A surface crowded with arginines poses a particular problem: a binder must accommodate their charge while still finding nonpolar atoms to pack against and backbone groups to pair with. The site on this target, a peptidase A2 domain-containing protein from Sphingomonas, combined such a basic face with an exposed hydrophobic loop. All structures and binding effects described here were computed, and none was measured.

Target sequence: MRQITGSLNAHRQMVIDVVVQPAQVFVPGVEPTPWVPASNVSILRGLIDTGAGGTCITRSAARAMGLRPRGKARVGGVSGIEYHNRYRFVLGALYEDKGERGYFWFDEVNGADFRDNDDFDVLIGMDVIGQGDLHVFRSGRFTWELY

Starting binder, a 94-residue minibinder: MKVKFYNEKVELLKQIDDVPVSDSFKKQLKDGIDLSNEEAIDDFQDDANEVVKEILKELGAENMELDEFDIAPGGTYVMTVLDEDGKEYTIVLQ

Here is the predicted structure of the unmutated complex.
């Protein structure tokens, strides 16, 4: 079990440090190169959003991480239905446990892009959040236990 | 270009040795898409949809729909298509 801890920011949001890497492309009949964590990855802002069913990544973050679009996704918004690029990526969440730092690597994420903004680079939805136990306290602290 | 068509167990169902593909599309597969240019991304995805429609016609599988695609190193174009029951098939264009 790994634990991520934090506090709500000034906007009462749960923002954590995350990393993103391209998913491997499977080609039938070709031996895949084993996936390994990159040695030098940029840390992104991950917003934990229990109101979102799916995980999204901002357009700028997807470009910076070298993600290629793999199709379009239909996403309902305030103004109706919009079409967004789809991406497949590996998401890692930074944890610190007894002075050790590391990344908890989730299974491959299939997510749509999101417009660039000042609050987050990755919107973490219930597809990822539900893989662990999230606790939000009256004090403004939160914990996320990952197994 | 060569087309290989696989079932969900990654068993080869059919191969077509020479499917015509525009030089423009071949160049995009080899050189990559300008990821900073939204119009180029949209144009590529439109081209990809048309290419898969033609391939599905050649395979006799016009009832299938493109689900997702990706470009492997070296310009191999990999597509996942779904039949009416949601069963996955893989098309490789190289």
């Amino acid at each position: 079990m790994r634990q991520i801890t934090g506090s709500l920011n000034a906007h009462r949001q749960m923002v954590i440090d995350v990393v993103v890497q391209p998913a491997q492309v499977f080609v039938p009949g070709v031996e895949p190169t084993p996936w390994v964590p990159a040695s030098n990855v940029s840390i992104l802002r991950g917003l934990i959003d229990t109101g979102a069913g799916g995980t999204c990544i901002t357009r700028s973050a997807a470009r910076a991480m070298g993600l290629r679009p793999r199709g379009k996704a239909r996403v309902g918004g305030v103004s109706g239905i919009e079409y967004h690029n789809r991406y497949r990526f590996v998401l890692g969440a930074l944890y610190e446990d007894k002075g050790e730092r590391g990344y908890f690597w989730f299974d491959e994420v299939n997510g749509a892009d999101f417009r660039d903004n000042d609050d987050f680079d990755v919107l973490i939805g219930m597809d990822v959040i539900g893989q662990g136990d999230l606790h939000v306290f009256r004090s403004g602290r939160f914990t996320w236990e990952l197994y | 270009m060569k087309v290989k068509f696989y079932n969900e167990k990654v068993e080869l169902l059919k191969q077509i040795d020479d499917v015509p593909v525009s030089d423009s599309f071949k160049k995009q597969l080899k050189d990559g898409i300008d990821l900073s240019n939204e119009e180029a991304i949209d144009d590529f995805q439109d081209d990809a949809n048309e290419v898969v429609k033609e391939i599905l016609k050649e395979l006799g599988a016009e009832n299938m729909e493109l689900d997702e695609f990706d470009i492997a190193p070296g310009g191999t174009y990999v597509m996942t298509v779904l039949d009416e029951d949601g069963k996955e098939y893989t098309i490789v264009l190289q």

In the starting model, the binder's third strand, from D67 to A72, ran alongside target residues R68 to G71, with its acidic side chains reaching nearby arginines. The binder's second helix met target R59, P69 and K72, while several other side chains rested on the target loop from V25 to P28. Each variant was compared with the parent, meaning the best design up to that point. Replacements always refer to the binder, and target residues are identified as such.

## Variant 1: S24E and S36F

With S24E and S36F, predicted binding was essentially unchanged. Position 24, in the first helix, had no lasting contact with the target as either serine or glutamate. Loop residue 36 lay against target R63 before and after, and binder E38 now packed there too. An aromatic ring can cover an arginine side chain, but this brought no evident benefit.

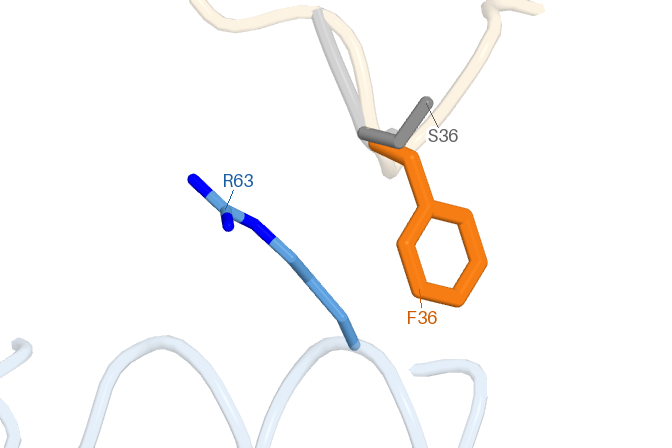
S36F beside target R63, with the old side chain in gray, the new one in orange and the target in blue. Throughout, dashed lines are the polar contacts of just the one model drawn; the discussion ignores those that don't recur across predictions.

## Variant 2: V10N and S36F

Pairing V10N with S36F also left the predicted affinity about level. In its loop, binder V10 had touched target F26 and P28, whereas the more polar asparagine reached only P28. F36 again rested on target R63. The contact with target F26 appeared dispensable.

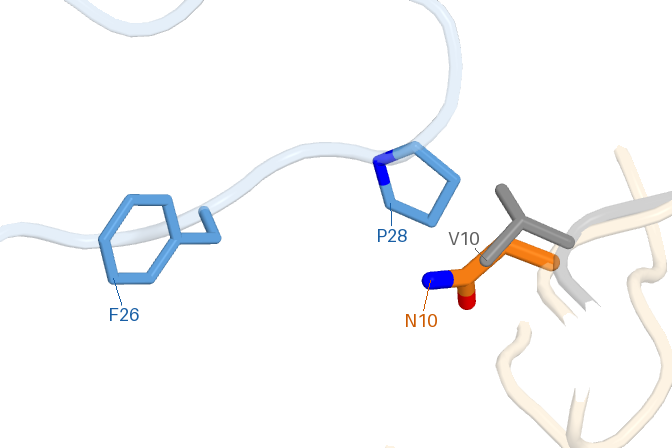
V10N with target F26 and P28.

## Variant 3: S36L, E38S, D67E and E68Q

The variant carrying S36L, E38S, D67E and E68Q was predicted to bind more weakly. It could not be placed reliably on the target, so its contacts were unknown. In the parent, S36 touched target R63, E38 paired with target R59, D67 with target R86, and E68 with target R70 and R88. Removing two negative charges opposite a basic surface was a plausible cause, although no single replacement could be blamed.

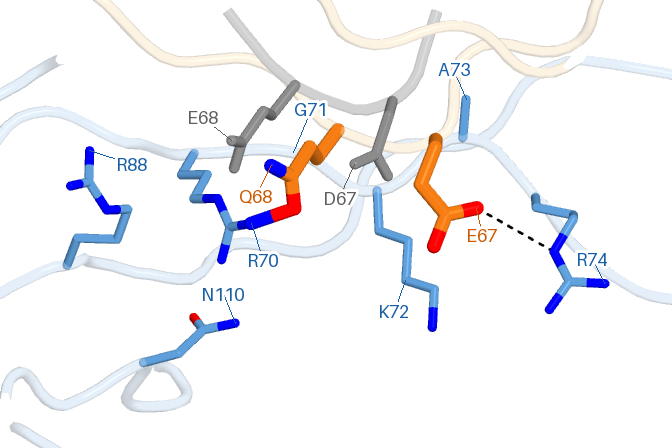
E68Q and D67E near target residues including R70, K72, R74 and R88.

## Variant 4: E68A and D70R

Predicted binding became much weaker with E68A and D70R, and no dependable binding mode emerged. Both sat in the third strand, where E68 had formed salt bridges with target R70 and R88, and D70 had paired with target R68 while touching target V25. Alanine removed one charge and arginine reversed the other, probably bringing repulsion into this cluster of arginines.

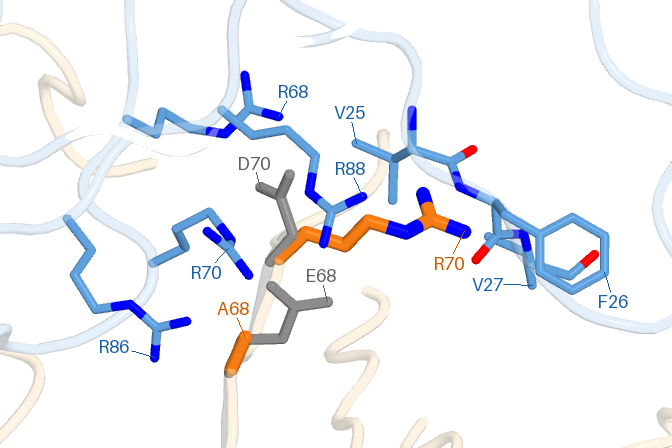
D70R and E68A, overlaid on the parent's pose, with target residues including V25, R68, R70 and R88.

## Variant 5: E68P and D70W

E68P with D70W was likewise predicted to bind far more weakly, leaving the pose uncertain. Neither side chain could make the salt bridges of the acid it replaced. Proline may also have distorted the strand next to the backbone pairing between binder F69 and target R70, and tryptophan may have been too bulky beside target V25.

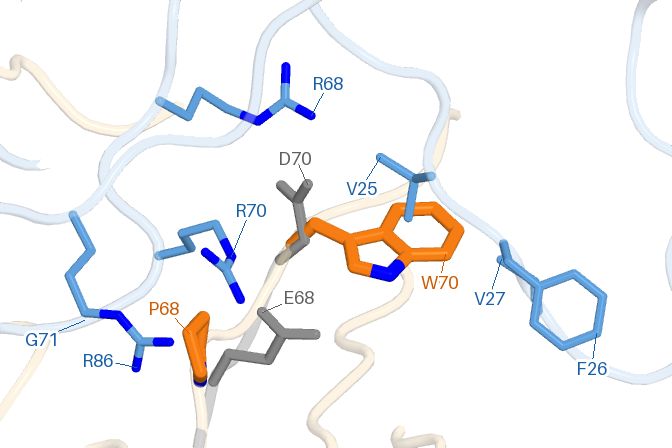
E68P and D70W, superimposed on the parent's pose, near target V25, R68, R70 and R86.

## Variant 6: V52T and F69Y

V52T and F69Y together were predicted to bind more tightly. Position 52, in the second helix, stayed clear of the target. Y69 preserved the phenylalanine's packing against target P69, R70 and G71 and its backbone pairing with target R70, and added a hydrogen bond to the backbone of target P69. Binder Q45 also gained packing on target P69 and a hydrogen bond to the backbone of target G71.

The tyrosine hydroxyl offered the more direct explanation, though an indirect effect of T52 remained possible. This variant became the parent.

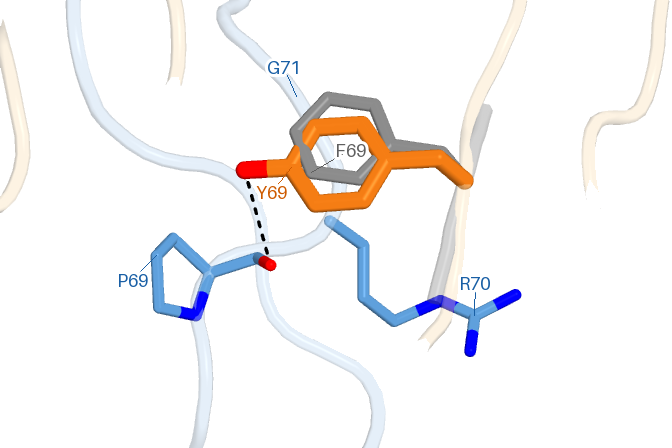
F69Y with target P69, R70 and G71.

## Variant 7: S36F, E38D, N63D and E68A

Combining S36F, E38D, N63D and E68A gave tighter predicted binding. F36 settled against target R63, which the serine had only grazed in this parent. D38 paired with both target R59 and R63, where E38 had engaged only the latter. Loop position 63 remained outside the interface, though aspartate added negative charge.

A68 still touched target R70 but gave up the salt bridges to target R70, R86 and R88. Binder D70 picked up target R88 and T76 reached target V27, while Q45 and Y69 each lost some packing. The acid at 68 was evidently expendable here, which cast suspicion on D70R in variant 4. All four replacements were carried forward, with their separate contributions unresolved.

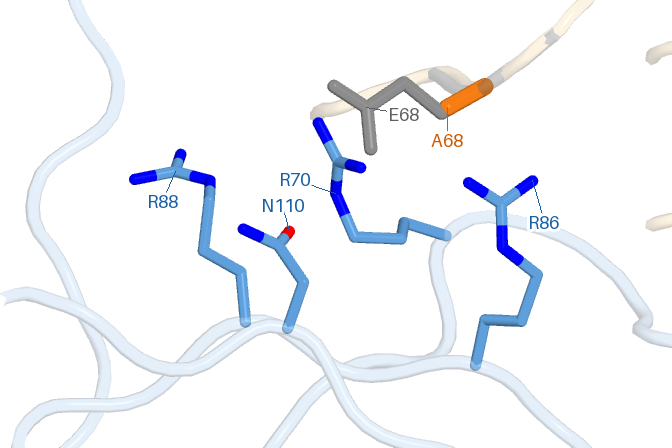
E68A with target R70, R86, R88 and N110.

## Variant 8: D38Y, I41L, A68Y and D70Y

D38Y, I41L, A68Y and D70Y yielded a design predicted to bind much more weakly, with no trustworthy pose. Tyrosines displaced the acids that had paired with target R59 and R63 from position 38, and with target R70 and R88 from position 70. A third replaced the small alanine against target R70, while leucine altered the helix side chain on target P69. Lost charge and added bulk were both likely contributors.

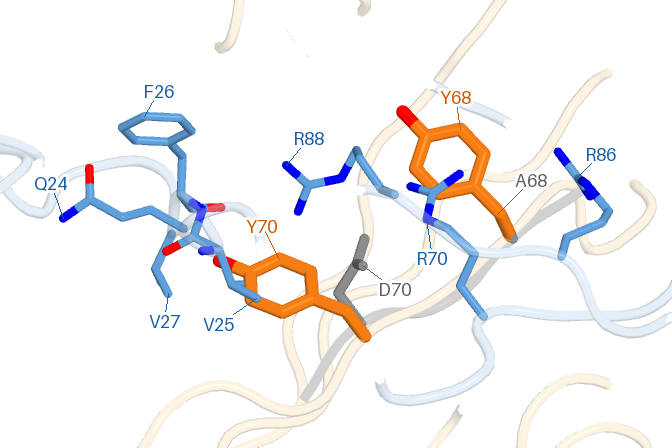
D70Y and A68Y, placed on the parent's pose, among target residues including V25, R70, R86 and R88.

## Variant 9: D38T and D67V

Far weaker binding was predicted for D38T with D67V. T38 offered a hydrogen bond to target R63 in place of the salt bridges to target R59 and R63. V67 kept the backbone hydrogen bond to target R86 but lost the ionic pairing, and binder A68 no longer touched target R70. Hydrogen bonds apparently could not substitute for charge at one or both positions.

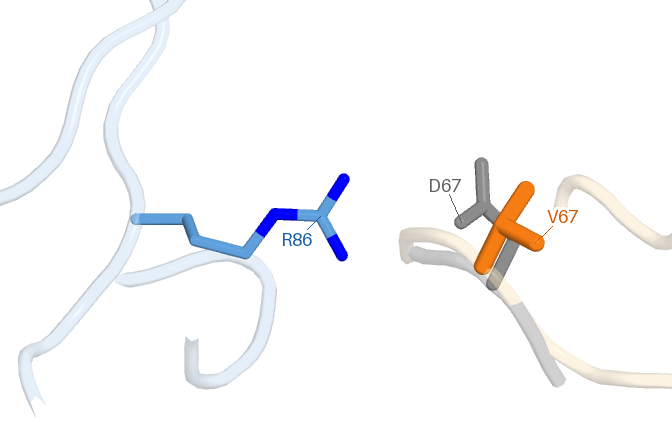
D67V beside target R86.

## Variant 10: F44Y and M79A

With F44Y and M79A, the binder was predicted to hold the target more tightly. Y44, in the second helix, just brushed target P69, and position 79, in the fourth strand, made no persistent contact before or after.

Around them, binder Q45 regained packing on target P69, Y69 regained target G71, and D70 paired with target R68. Binder D42 lost its salt bridge to target K72, and Q45 lost packing on target G71 and a hydrogen bond to target N85. These mixed changes did not clearly explain the gain. Both replacements entered the parent.

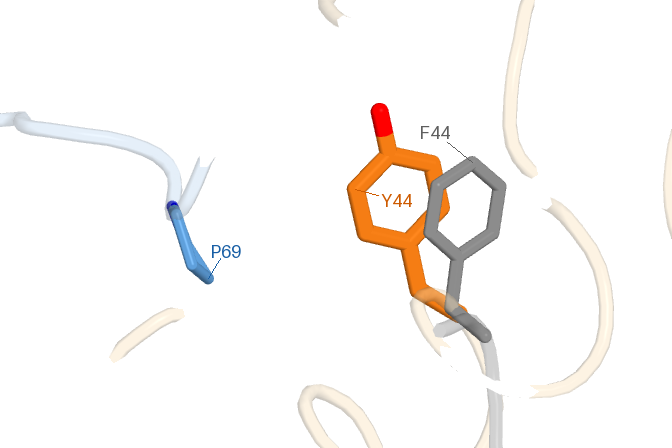
F44Y near target P69.

## Variant 11: L35M, F36Y, D38N and Y44G

The set L35M, F36Y, D38N and Y44G was predicted to bind far more weakly, and the binder shifted on the target. Loop residue L35 had packed against target G66, L67 and R68, with a backbone hydrogen bond to target R63. M35 kept none of this, Y36 moved from target R63 to R68, and neither N38 nor G44 held a contact. Binder I41, Q45 and D67 also lost interactions. Removing the leucine's fit and the aspartate's charge may have unseated this region, and glycine may have loosened the helix.

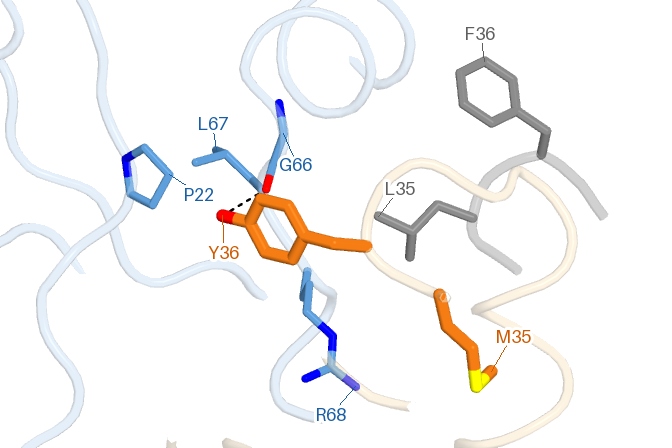
F36Y and L35M near target P22, G66, L67 and R68, with the parent overlaid on the new pose.

## Variant 12: V10A and Y69K

V10A with Y69K weakened predicted binding. The short alanine left target F26 and scarcely reached target P28. K69 retained backbone pairing and packing with target R70 but lost target G71. Binder D67 lost its salt bridge to target R86, and D70 switched from target R68 to R70. Exchanging a flat ring for a positive charge among arginines seemed the likelier cause, though V10A could have contributed.

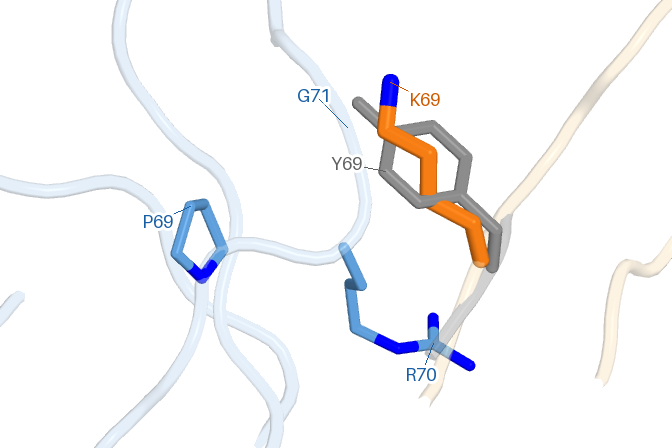
Y69K with target P69, R70 and G71.

## Variant 13: V10N and I41L

V10N and I41L were predicted to bind about as tightly as the parent. This time N10 touched both target F26 and P28, as valine had, and L41 took over the isoleucine's contact with target P69. Both positions seemed to accept side chains of similar size, making I41L an unlikely main cause of the loss in variant 8.

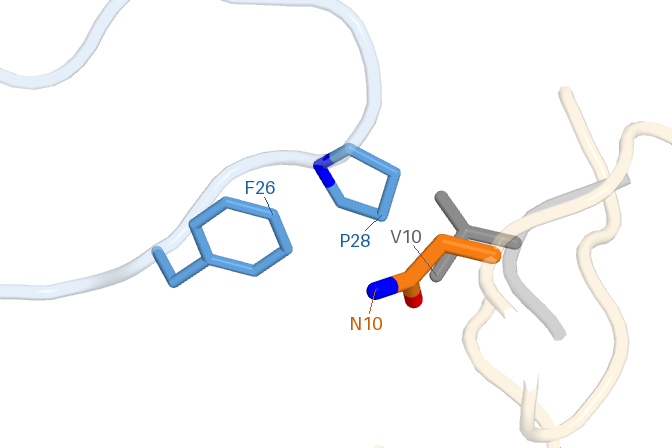
V10N against target F26 and P28.

## Variant 14: Y69W and D70E

Predicted affinity hardly moved with Y69W and D70E. W69 maintained the backbone pairing with target R70 and the packing on target R70 and G71. E70 stayed against target V25, but paired with target R70 and R88 instead of R68. Binder I41 lost target P69 as Y44 packed onto it. Preserving a ring and an acid appeared to matter more than their exact identities.

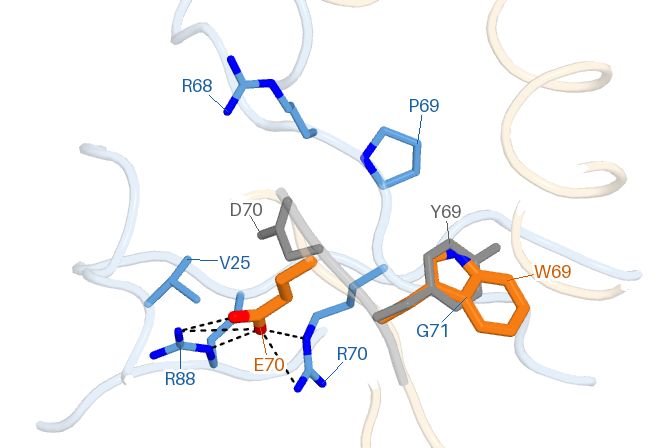
Y69W and D70E with target V25, R68, P69, R70, G71 and R88.

## Variant 15: I41W and V78F

The design with I41W and V78F was predicted to bind much more weakly. W41 extended from target P69 to R68, and F78, in the fourth strand, extended from target V25 to V27. Meanwhile, binder D70 and A72 lost target V25, and V92 lost target P28. The larger rings probably acted as wedges, making contacts of their own while holding neighbors off the target.

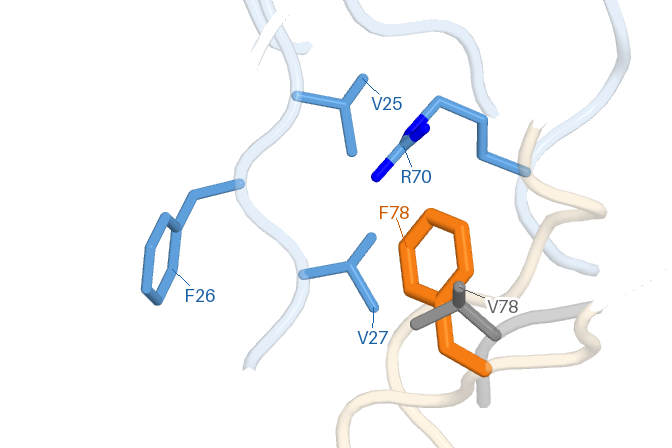
V78F with target V25, F26, V27 and R70.

## Variant 16: Q28E and T76G

Q28E and T76G made little difference to predicted binding. Position 28, in the first helix, remained away from the interface. Glycine removed the fourth-strand contact between T76 and target V27, while binder V10 lost target F26 and A72 lost target V25. These particular contacts seemed to contribute little.

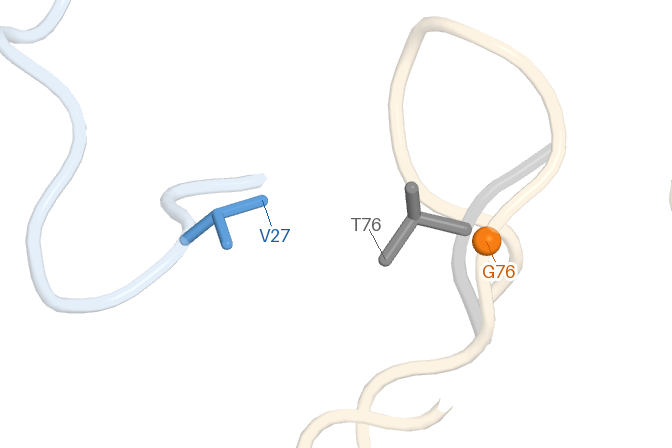
T76G beside target V27.

## What the predictions favored

The best design was variant 10, which carried S36F, E38D, F44Y, V52T, N63D, E68A, F69Y and M79A. It had a confidently modelled interface and was predicted to bind far more tightly than the starting binder.

Final sequence: MKVKFYNEKVELLKQIDDVPVSDSFKKQLKDGIDLFNDEAIDDYQDDANEVTKEILKELGAEDMELDAYDIAPGGTYVATVLDEDGKEYTIVLQ

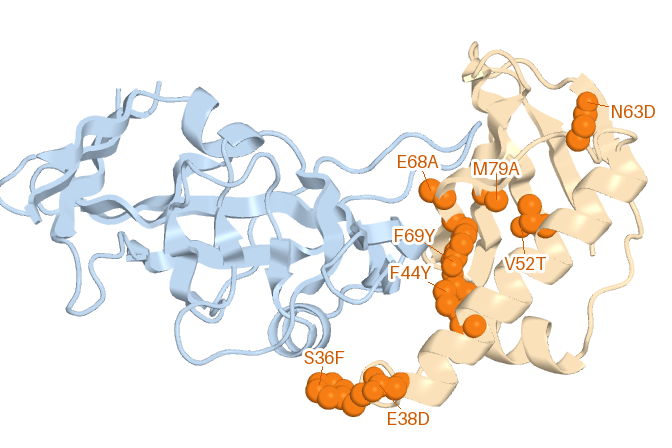
The final complex, with the target in pale blue, the binder in pale orange and side chains differing from the start as orange spheres.

The predictions favored a binder strand paired with the target backbone at R68 and R70, with an aromatic residue at binder position 69 lying over target R70 and G71. They also favored acids at binder position 38, facing target R59 and R63, at 67, facing target R86, and at 70, within reach of target R68, R70 or R88. Every variant that removed one of these charges was predicted to bind more weakly, although each carried other replacements too. Position 68 could do without its acid.

Around that core, the models favored moderately sized nonpolar side chains: leucine at binder position 35 against target G66 to R68, isoleucine or leucine at 41 on target P69, and valine at 78 on target V25. Positions 10 and 76 were more forgiving. The changes to avoid, on this evidence, were positive charge at binder positions 69 and 70, loss of the key acids, and bulky rings at 70 or at 41 and 78 together.